Mutating a minibinder against a Mangrovimonas lipocalin-like protein

The target is a lipocalin-like domain-containing protein from Mangrovimonas sp., or possibly one domain of it.

Target sequence: MKHLTTLFLLATVLSCSQKVDDIQQLNGYWEIEKVLMENGESKEYTVNETIDHFVVNEDLSGSRNKVRPLLDGSFITVTKDEKINLKEENKKWIITYQTDFFSWTETIQKLDADHLELINESHNTYIYKRYQSEKELEK

Starting binder sequence: MIVDFYIYKDGHYRLTIIDTDTGEEFVFDFDDEAEFRKAARLVQKFVVKNYGPNAEFRIKDID

Modelled complex:
């Protein structure tokens, strides 16, 4: 029955949503693993000199800094000039980045204890893994 | 890709772009703040779009 199939597909589309259970999980250190471009090209990252440090305050303001991890578990701040603000719209979380010169957005596609996926305005997907320093892994 | 924005107290501005894969460096100097800010915005927009997670932006106030 064409009507039954159409109704089923419509219901499936309406129920398909990604949910971020705890936006505060964005806090911490994230290492880029892969970029998937809309055109089908991809780039994988295996060794990174710098990683991203997200800070999310209770009022959903914050920052994104580039940091260089050191062997003792500390970090050198490499950049510190990107402010962020987070807003939930239509059950999706949007990060707005702001520098003195430019503002842009990314949408959170996935966020849990160990994984972060962001999609930018050009529909490129950034795939991150949570970074833990060797110091944090020690007792 | 590293982009440095230098703001000097004497009214001079510098934008440097460093391709971290090749080591190439491009330097642009400005004496007009409006021209510098326009270039800075365009460069940052381009770098965000094309280099995303490999983009580093550093703002340096030189007093």
């Amino acid at each position: 029955m064409k009507h039954l199939t159409t109704l089923f597909l419509l219901a499936t589309v309406l129920s398909c949503s990604q949910k971020v259970d705890d936006i505060q999980q964005l806090n911490g250190y994230w290492e880029i693993e892969k970029v998937l471009m809309e055109n089908g090209e991809s780039k994988e990252y295996t060794v990174n000199e710098t990683i991203d440090h997200f800070v999310v305050n209770e009022d959903l303001s914050g920052s994104r800094n580039k940091v260089r991890p050191l062997l003792d578990g500390s970090f050198i701040t490499v950049t510190k000039d990107e402010k962020i603000n987070l807003k939930e719209e239509n059950k999706k979380w949007i990060i707005t980045y702001q520098t003195d010169f430019f503002s842009w957005t990314e949408t959170i596609q996935k966020l849990d204890a160990d994984h972060l996926e962001l999609i930018n305005e050009s529909h490129n997907t950034y795939i991150y893994k949570r970074y833990q320093s060797e110091k944090e892994l020690e007792k | 890709m590293i982009v440095d924005f230098y703001i000097y107290k004497d009214g001079h501005y510098r934008l440097t772009i460093i391709d971290t894969d090749t080591g190439e460096e491009f330097v642009f100097d400005f004496d007009d703040e409006a021209e510098f800010r326009k270039a800075a915005r365009l460069v940052q927009k381009f770098v965000v779009k094309n280099y995303g997670p490999n983009a580093e932006f550093r703002i340096k106030d030189i007093d």

All structures and binding changes described here are computational predictions, and none has been checked by measurement.

The first design mutates binder glutamine 44 to isoleucine and glutamate 56 to histidine. The pair is strongly disfavored by the calculation, which finds no reliable bound arrangement. In the starting binder, Gln44 on the helix hydrogen bonds to target Thr99 and lies against Phe102, while Glu56 on the fourth strand hydrogen bonds to target Thr50. Losing either polar interaction could be responsible.

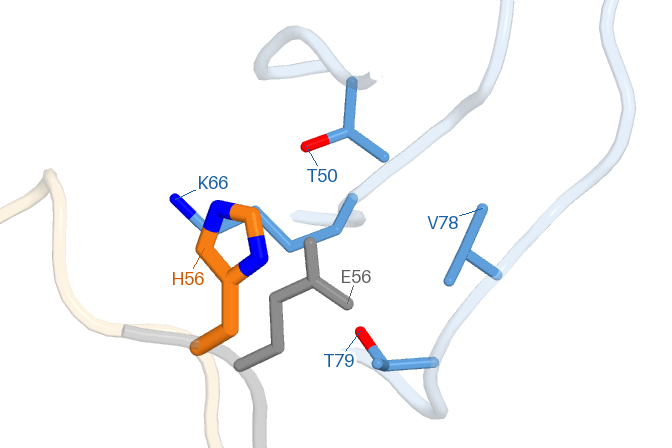
Glutamate 56 to histidine near target Thr50, Lys66, Val78 and Thr79, with the old side chain gray, the new one orange and target residues blue. Dashes in these pictures mark polar contacts in a single prediction; the text counts only contacts that most of the models share.

The next design changes isoleucine 59 to glutamine, on the fourth strand. Predicted affinity increases, and this becomes the current lead. Ile59 lay against target Asp81, Asp100 and Phe101, with a backbone hydrogen bond to Asp81. Gln59 rests on target Lys80 instead, and binder Phe57 gains a backbone-to-backbone hydrogen bond with that lysine. A neutral polar side chain may suit these charged surroundings better than a branched hydrophobic one.

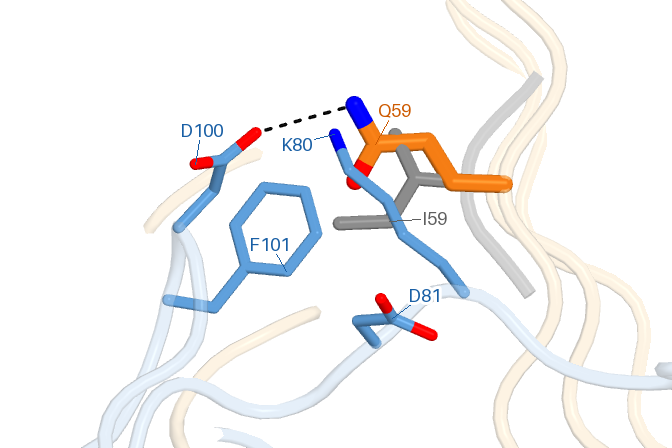
Isoleucine 59 to glutamine with target Lys80, Asp81, Asp100 and Phe101.

On this lead, phenylalanine 5 to histidine, arginine 41 to leucine, glutamine 44 to lysine and alanine 55 to methionine are made together. They are predicted to be very damaging, leaving no dependable model of the complex. Binder Phe5, Arg41 and Gln44 all touched the target loop containing Thr99, Phe101 and Phe102, whereas Ala55 only grazed target Lys66. Disturbing the grip on that loop is a plausible cause.

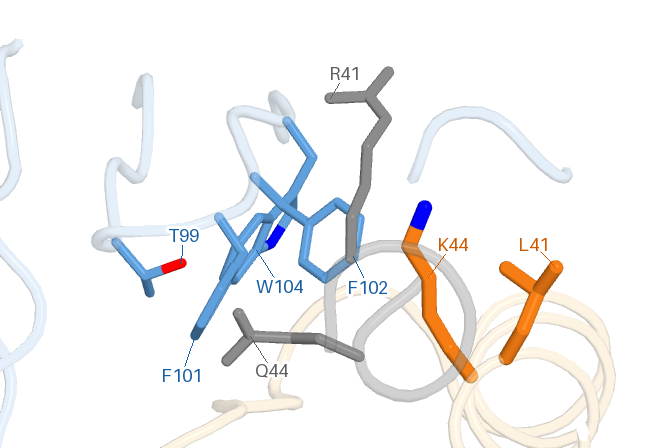
Glutamine 44 to lysine and arginine 41 to leucine with target Thr99, Phe101, Phe102 and Trp104.

With arginine 41 to aspartate and glutamate 56 to proline, predicted affinity decreases sharply, and the binder cannot be placed with confidence. Aspartate is probably too short to replace Arg41 against target Phe102. Proline cannot make the side-chain hydrogen bond to target Thr50, and its ring may also distort the binder's strand.

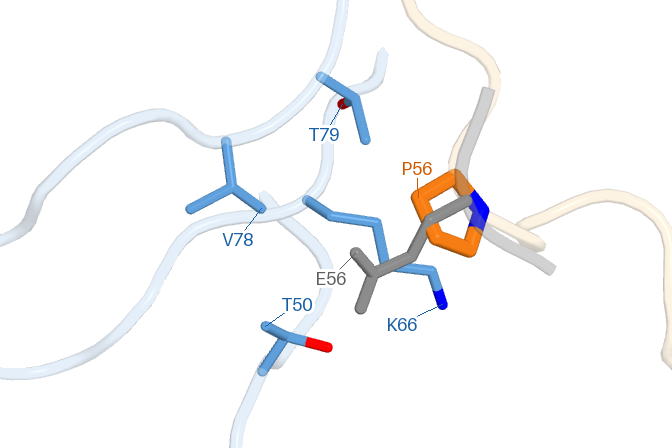
Glutamate 56 to proline, overlaid on the earlier design's pose, with target Thr50, Lys66, Val78 and Thr79.

Another design combines phenylalanine 5 to leucine, lysine 45 to glutamate, proline 53 to leucine and phenylalanine 57 to methionine. The calculation heavily disfavors it and yields no trustworthy complex. In the lead, binder Phe5 touches target Phe101, Lys45 touches Phe102, Pro53 sits on Ile32, Val35 and Tyr126, and Phe57 pairs its backbone with Lys80. With changes spread so widely, no single mutation can be blamed.

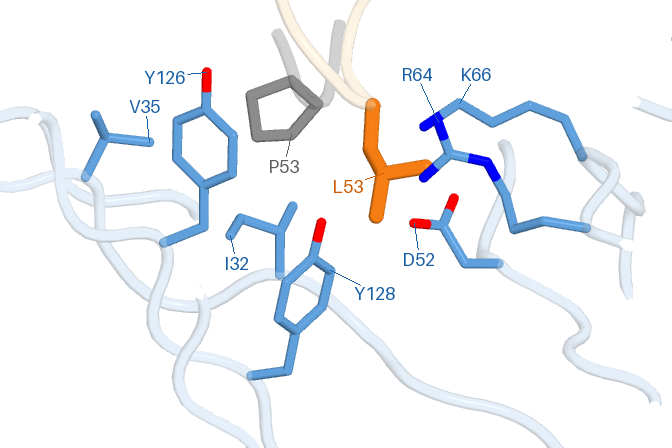
Proline 53 to leucine, overlaid on the earlier design's pose, with nearby target residues including Ile32, Val35, Lys66 and Tyr126.

In the loop after the binder's helix, proline 53 to glycine is paired with asparagine 54 to leucine. This is predicted to be advantageous and becomes the current lead, retaining Gln59. Gly53 keeps the backbone hydrogen bond to target Lys66. Leu54 gives up asparagine's hydrogen bond to target Tyr45 but still lies against its ring, and takes over Ile32 and Val35 from the proline. Glycine may give the loop freedom to seat leucine on this hydrophobic patch, though neither mutation is tested alone. Elsewhere, binder Asp21 gains a salt bridge to target Lys43, Gln44 reaches Trp104 and Lys49 gains a backbone hydrogen bond to Asn120, while the Phe57 bond to Lys80 is lost.

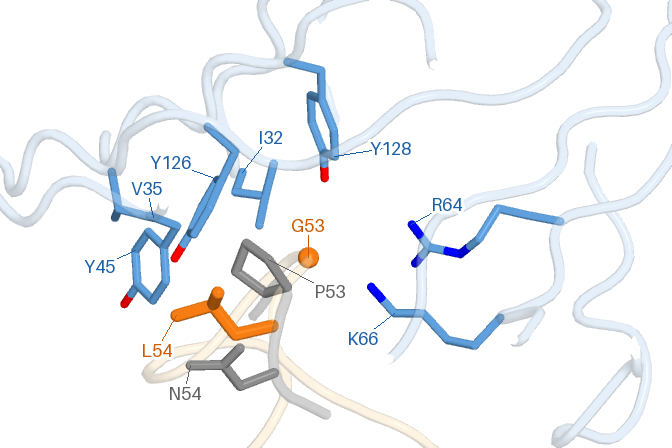
Proline 53 to glycine and asparagine 54 to leucine with target residues including Ile32, Val35, Tyr45, Lys66 and Tyr126.

Glutamate 56 to histidine is now made alone on the new lead. Predicted affinity decreases steeply. His56 touches target Thr50, Lys66 and Thr79, but the hydrogen bond to Thr50 is gone, as is the negative charge beside Lys66. New hydrogen bonds from binder Gln44 and Gln59 do not compensate, which suggests that filling the space at position 56 cannot replace glutamate's chemistry.

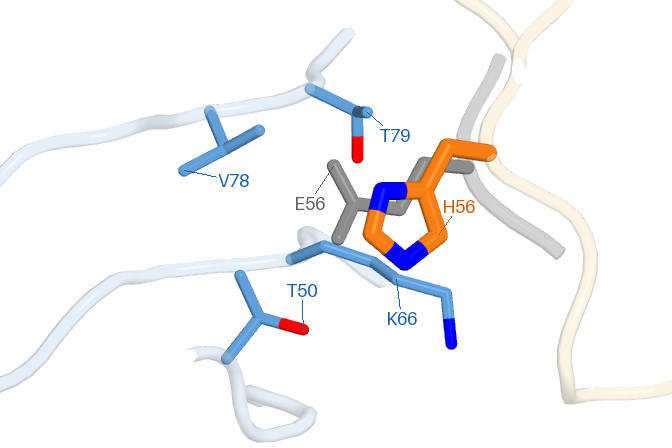
Glutamate 56 to histidine with target Thr50, Lys66, Val78 and Thr79.

Leucine 54 to glutamate together with arginine 58 to glutamate is strongly disfavored by the calculation. The charges look sensible: Glu54 forms a salt bridge with target Lys43 and a hydrogen bond with Tyr45, and Glu58 removes a positive charge from beside target Arg68. However, position 54 loses target Ile32, and binder Arg37 loses its hydrogen bond to the Asp100 backbone. Putting a carboxylate on a hydrophobic patch may cost more than the new pairings return.

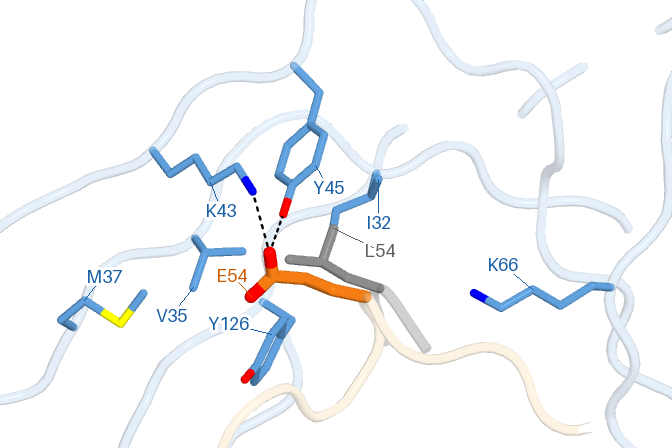
Leucine 54 to glutamate with target residues including Ile32, Val35, Lys43 and Tyr45.

Mutating glutamine 59 to aspartate is predicted to be highly damaging. Asp59 keeps the contact with target Lys80 and adds a salt bridge to it, but also sits close to the negative charge of target Asp100. That repulsion may outweigh the attraction, and binder Gln44 also slips off target Trp104.

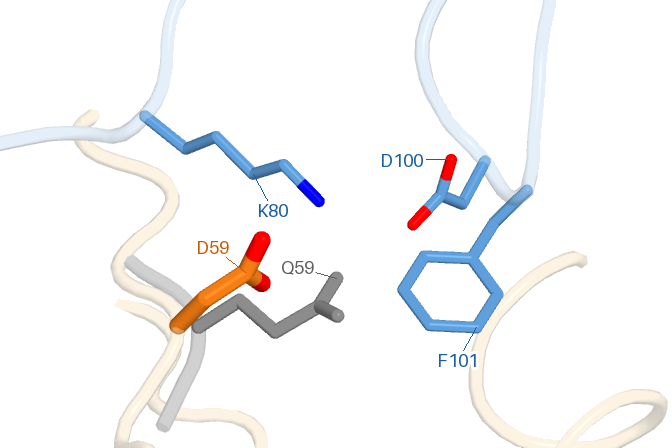
Glutamine 59 to aspartate with target Lys80, Asp100 and Phe101.

For tyrosine 51 to methionine with glutamate 56 to serine, predicted affinity decreases greatly. Met51, on the helix, makes a backbone hydrogen bond to target Tyr126, which Tyr51 only brushed. Ser56 loses the bond to target Thr50 and scarcely reaches Lys66 and Thr79. Serine's short reach is a likely contributor, and binder Arg37 and Lys49 lose hydrogen bonds too.

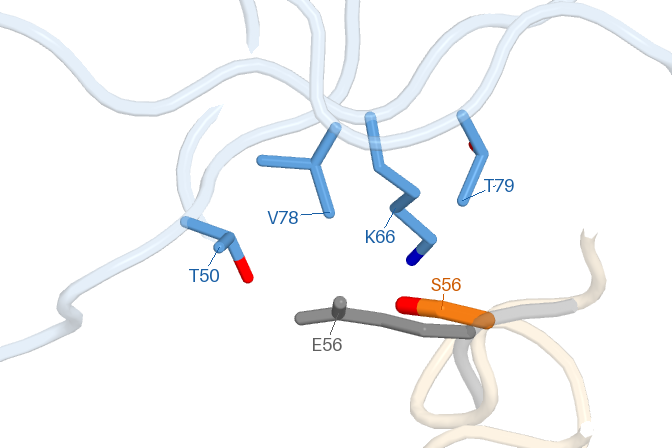
Glutamate 56 to serine with target Thr50, Lys66, Val78 and Thr79.

The following design carries phenylalanine 36 to serine, tyrosine 51 to isoleucine, leucine 54 to proline and phenylalanine 57 to tryptophan. The calculation disfavors it by a wide margin. Ser36 no longer touches target Phe101, Trp57 leaves target Trp104, and Pro54 trades target Ile32 for Tyr126. Ile51 adds a backbone hydrogen bond to Tyr126, apparently too little to offset the lost hydrophobic contacts.

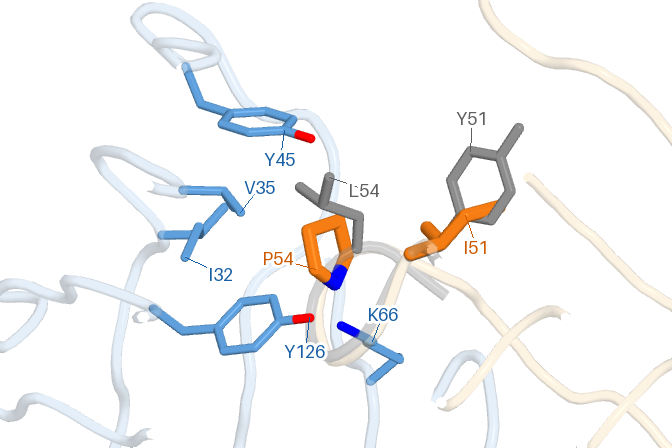
Leucine 54 to proline and tyrosine 51 to isoleucine with target Ile32, Val35, Tyr45, Lys66 and Tyr126.

Alanine 40 to leucine, valine 48 to isoleucine, asparagine 50 to aspartate and alanine 55 to glycine come next. The set is predicted to be severely damaging, and no credible bound structure emerges. Binder Ala40 and Val48 sat against target Phe101 and Trp104 respectively, so enlarging them may crowd the helix away. Asn50 and Ala55 made only glancing contacts, but their mutations could also contribute.

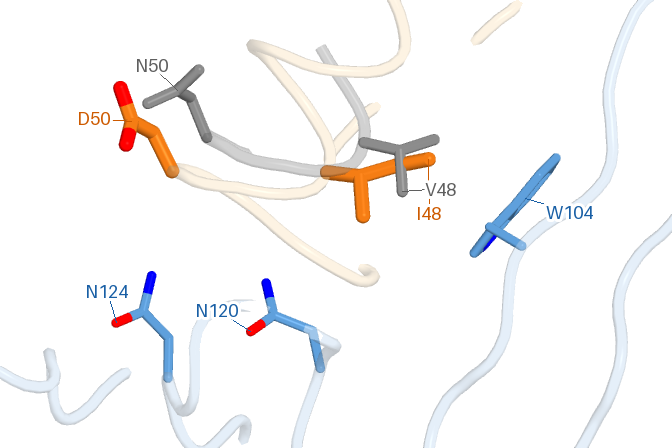
Valine 48 to isoleucine and asparagine 50 to aspartate with target Trp104, Asn120 and Asn124.

When phenylalanine 5 to histidine, lysine 49 to glycine, leucine 54 to alanine and glutamine 59 to glutamate are combined, predicted affinity decreases substantially. His5 still touches target Phe101, but Gly49 loses backbone hydrogen bonds to target Asn120 and Ser122, and Ala54 keeps only Tyr45 of the hydrophobic patch. Glu59, like aspartate before it, pairs with target Lys80 while approaching Asp100. Any of these could account for the drop.

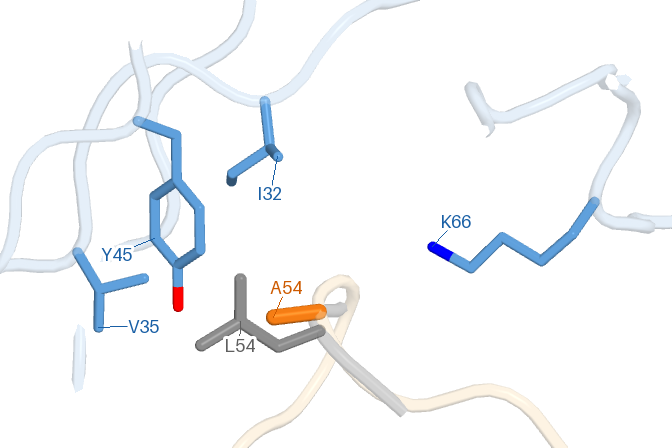
Leucine 54 to alanine with target Ile32, Val35, Tyr45 and Lys66.

A further design has tyrosine 6 to leucine and tyrosine 8 to phenylalanine on the first strand, with alanine 34 to glutamate and lysine 38 to glutamate on the helix. It is favored by the calculation and becomes the current lead. None of these positions touches the target steadily before or after, so their contacts do not explain the gain. The effect may be indirect: binder Gln59 now hydrogen bonds to target Asp100 and touches Phe101, while Arg41 leaves Phe102.

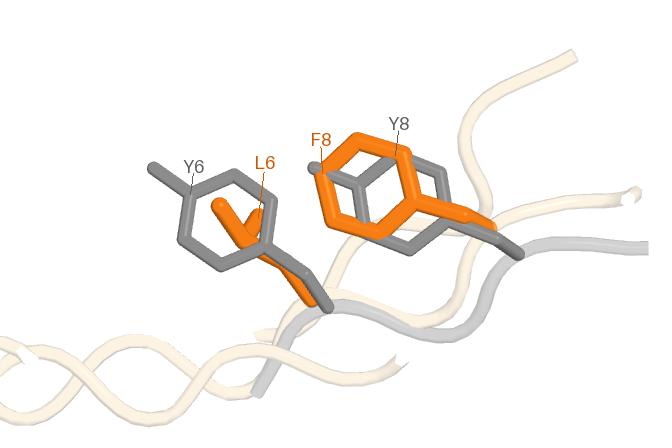
Tyrosine 6 to leucine and tyrosine 8 to phenylalanine, with no target residue near enough to draw.

On that lead, phenylalanine 5 to isoleucine plus alanine 40 to glutamate is predicted to be very damaging. Ile5 loses target Phe101, and Glu40 sets a charged side chain against its ring. Binder Phe36 also loses Phe101 and Arg37 loses its bond to the Asp100 backbone, suggesting that the whole cradle around this target loop loosens.

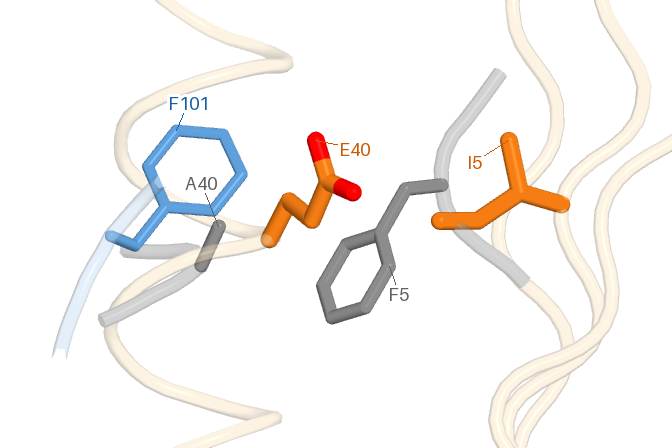
Alanine 40 to glutamate and phenylalanine 5 to isoleucine with target Phe101.

Alanine 40 to phenylalanine, made alone, is strongly disfavored by the calculation. Phe40 still touches target Phe101, but binder Gln59 loses both Asp100 and Phe101, and Gln44 loses Trp104. Alanine probably leaves room for the target's ring, a reading that also fits the designs containing leucine or glutamate here.

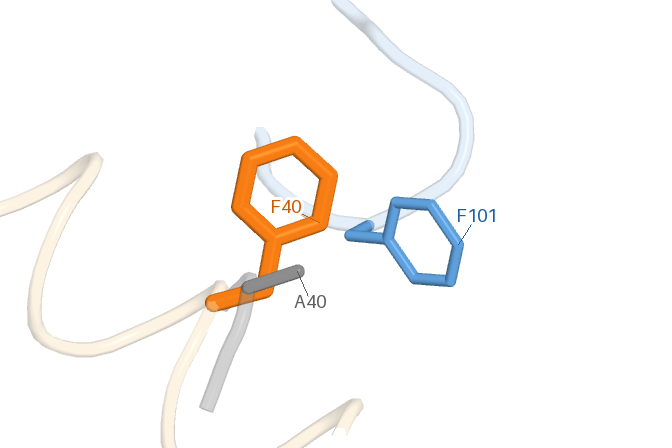
Alanine 40 to phenylalanine with target Phe101.

With asparagine 50 to phenylalanine, predicted affinity decreases. Both residues only skim target Tyr126, so the ring adds no real packing. Binder Val48 and Lys49 lose their backbone hydrogen bonds to target Asn120, perhaps because the end of the helix shifts.

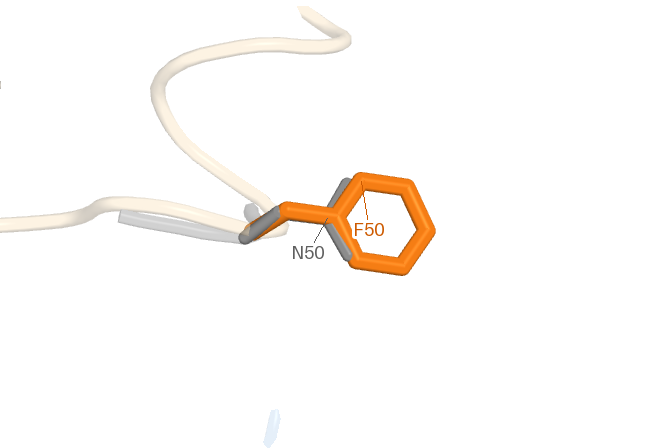
Asparagine 50 to phenylalanine, with no target residue near enough to draw.

Glutamate 56 to glycine is predicted to be damaging. The hydrogen bond to target Thr50 disappears, along with the packing against Lys66 and Val78. Binder Gly53 and Ala55 gain backbone hydrogen bonds to target Arg64, which may cushion the loss, but Val48 and Lys49 lose theirs to Asn120.

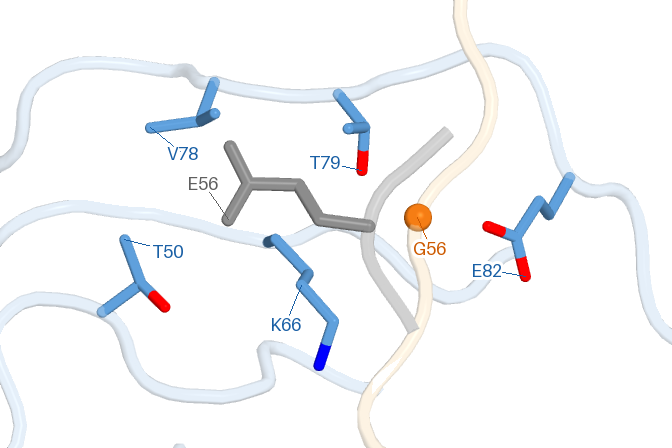
Glutamate 56 to glycine with target Thr50, Lys66, Val78, Thr79 and Glu82.

The best design overall is the current lead, which differs from the starting binder at Leu6, Phe8, Glu34, Glu38, Gly53, Leu54 and Gln59. It is strongly favored over the start by the calculation, and its interface is modelled with confidence.

Final binder sequence: MIVDFLIFKDGHYRLTIIDTDTGEEFVFDFDDEEEFREAARLVQKFVVKNYGGLAEFRQKDID

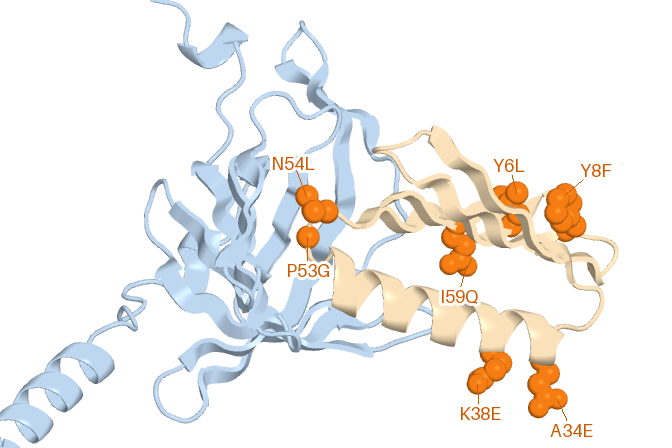
The final complex, with the target pale blue, the binder pale orange and side chains that differ from the start as orange spheres.

The predictions favor a binder that surrounds target Phe101 with Phe5, Phe36, Arg37 and a small alanine at position 40. Along the target's Thr99, Phe102 and Trp104, they keep binder Gln44, Lys45, Val48 and Phe57, although these were mutated only in combinations. They favor Gly53 with a hydrophobic Leu54 covering target Ile32, Val35, Tyr45 and Tyr126, glutamate at position 56 to hydrogen bond with target Thr50, and neutral, polar glutamine at position 59 between target Lys80 and Asp100. They disfavor bulk at position 40, phenylalanine at 50, an acid at 59 and every replacement tried for Glu56. In these models, a new salt bridge is no assurance of a gain when it brings like charges together or displaces hydrophobic packing.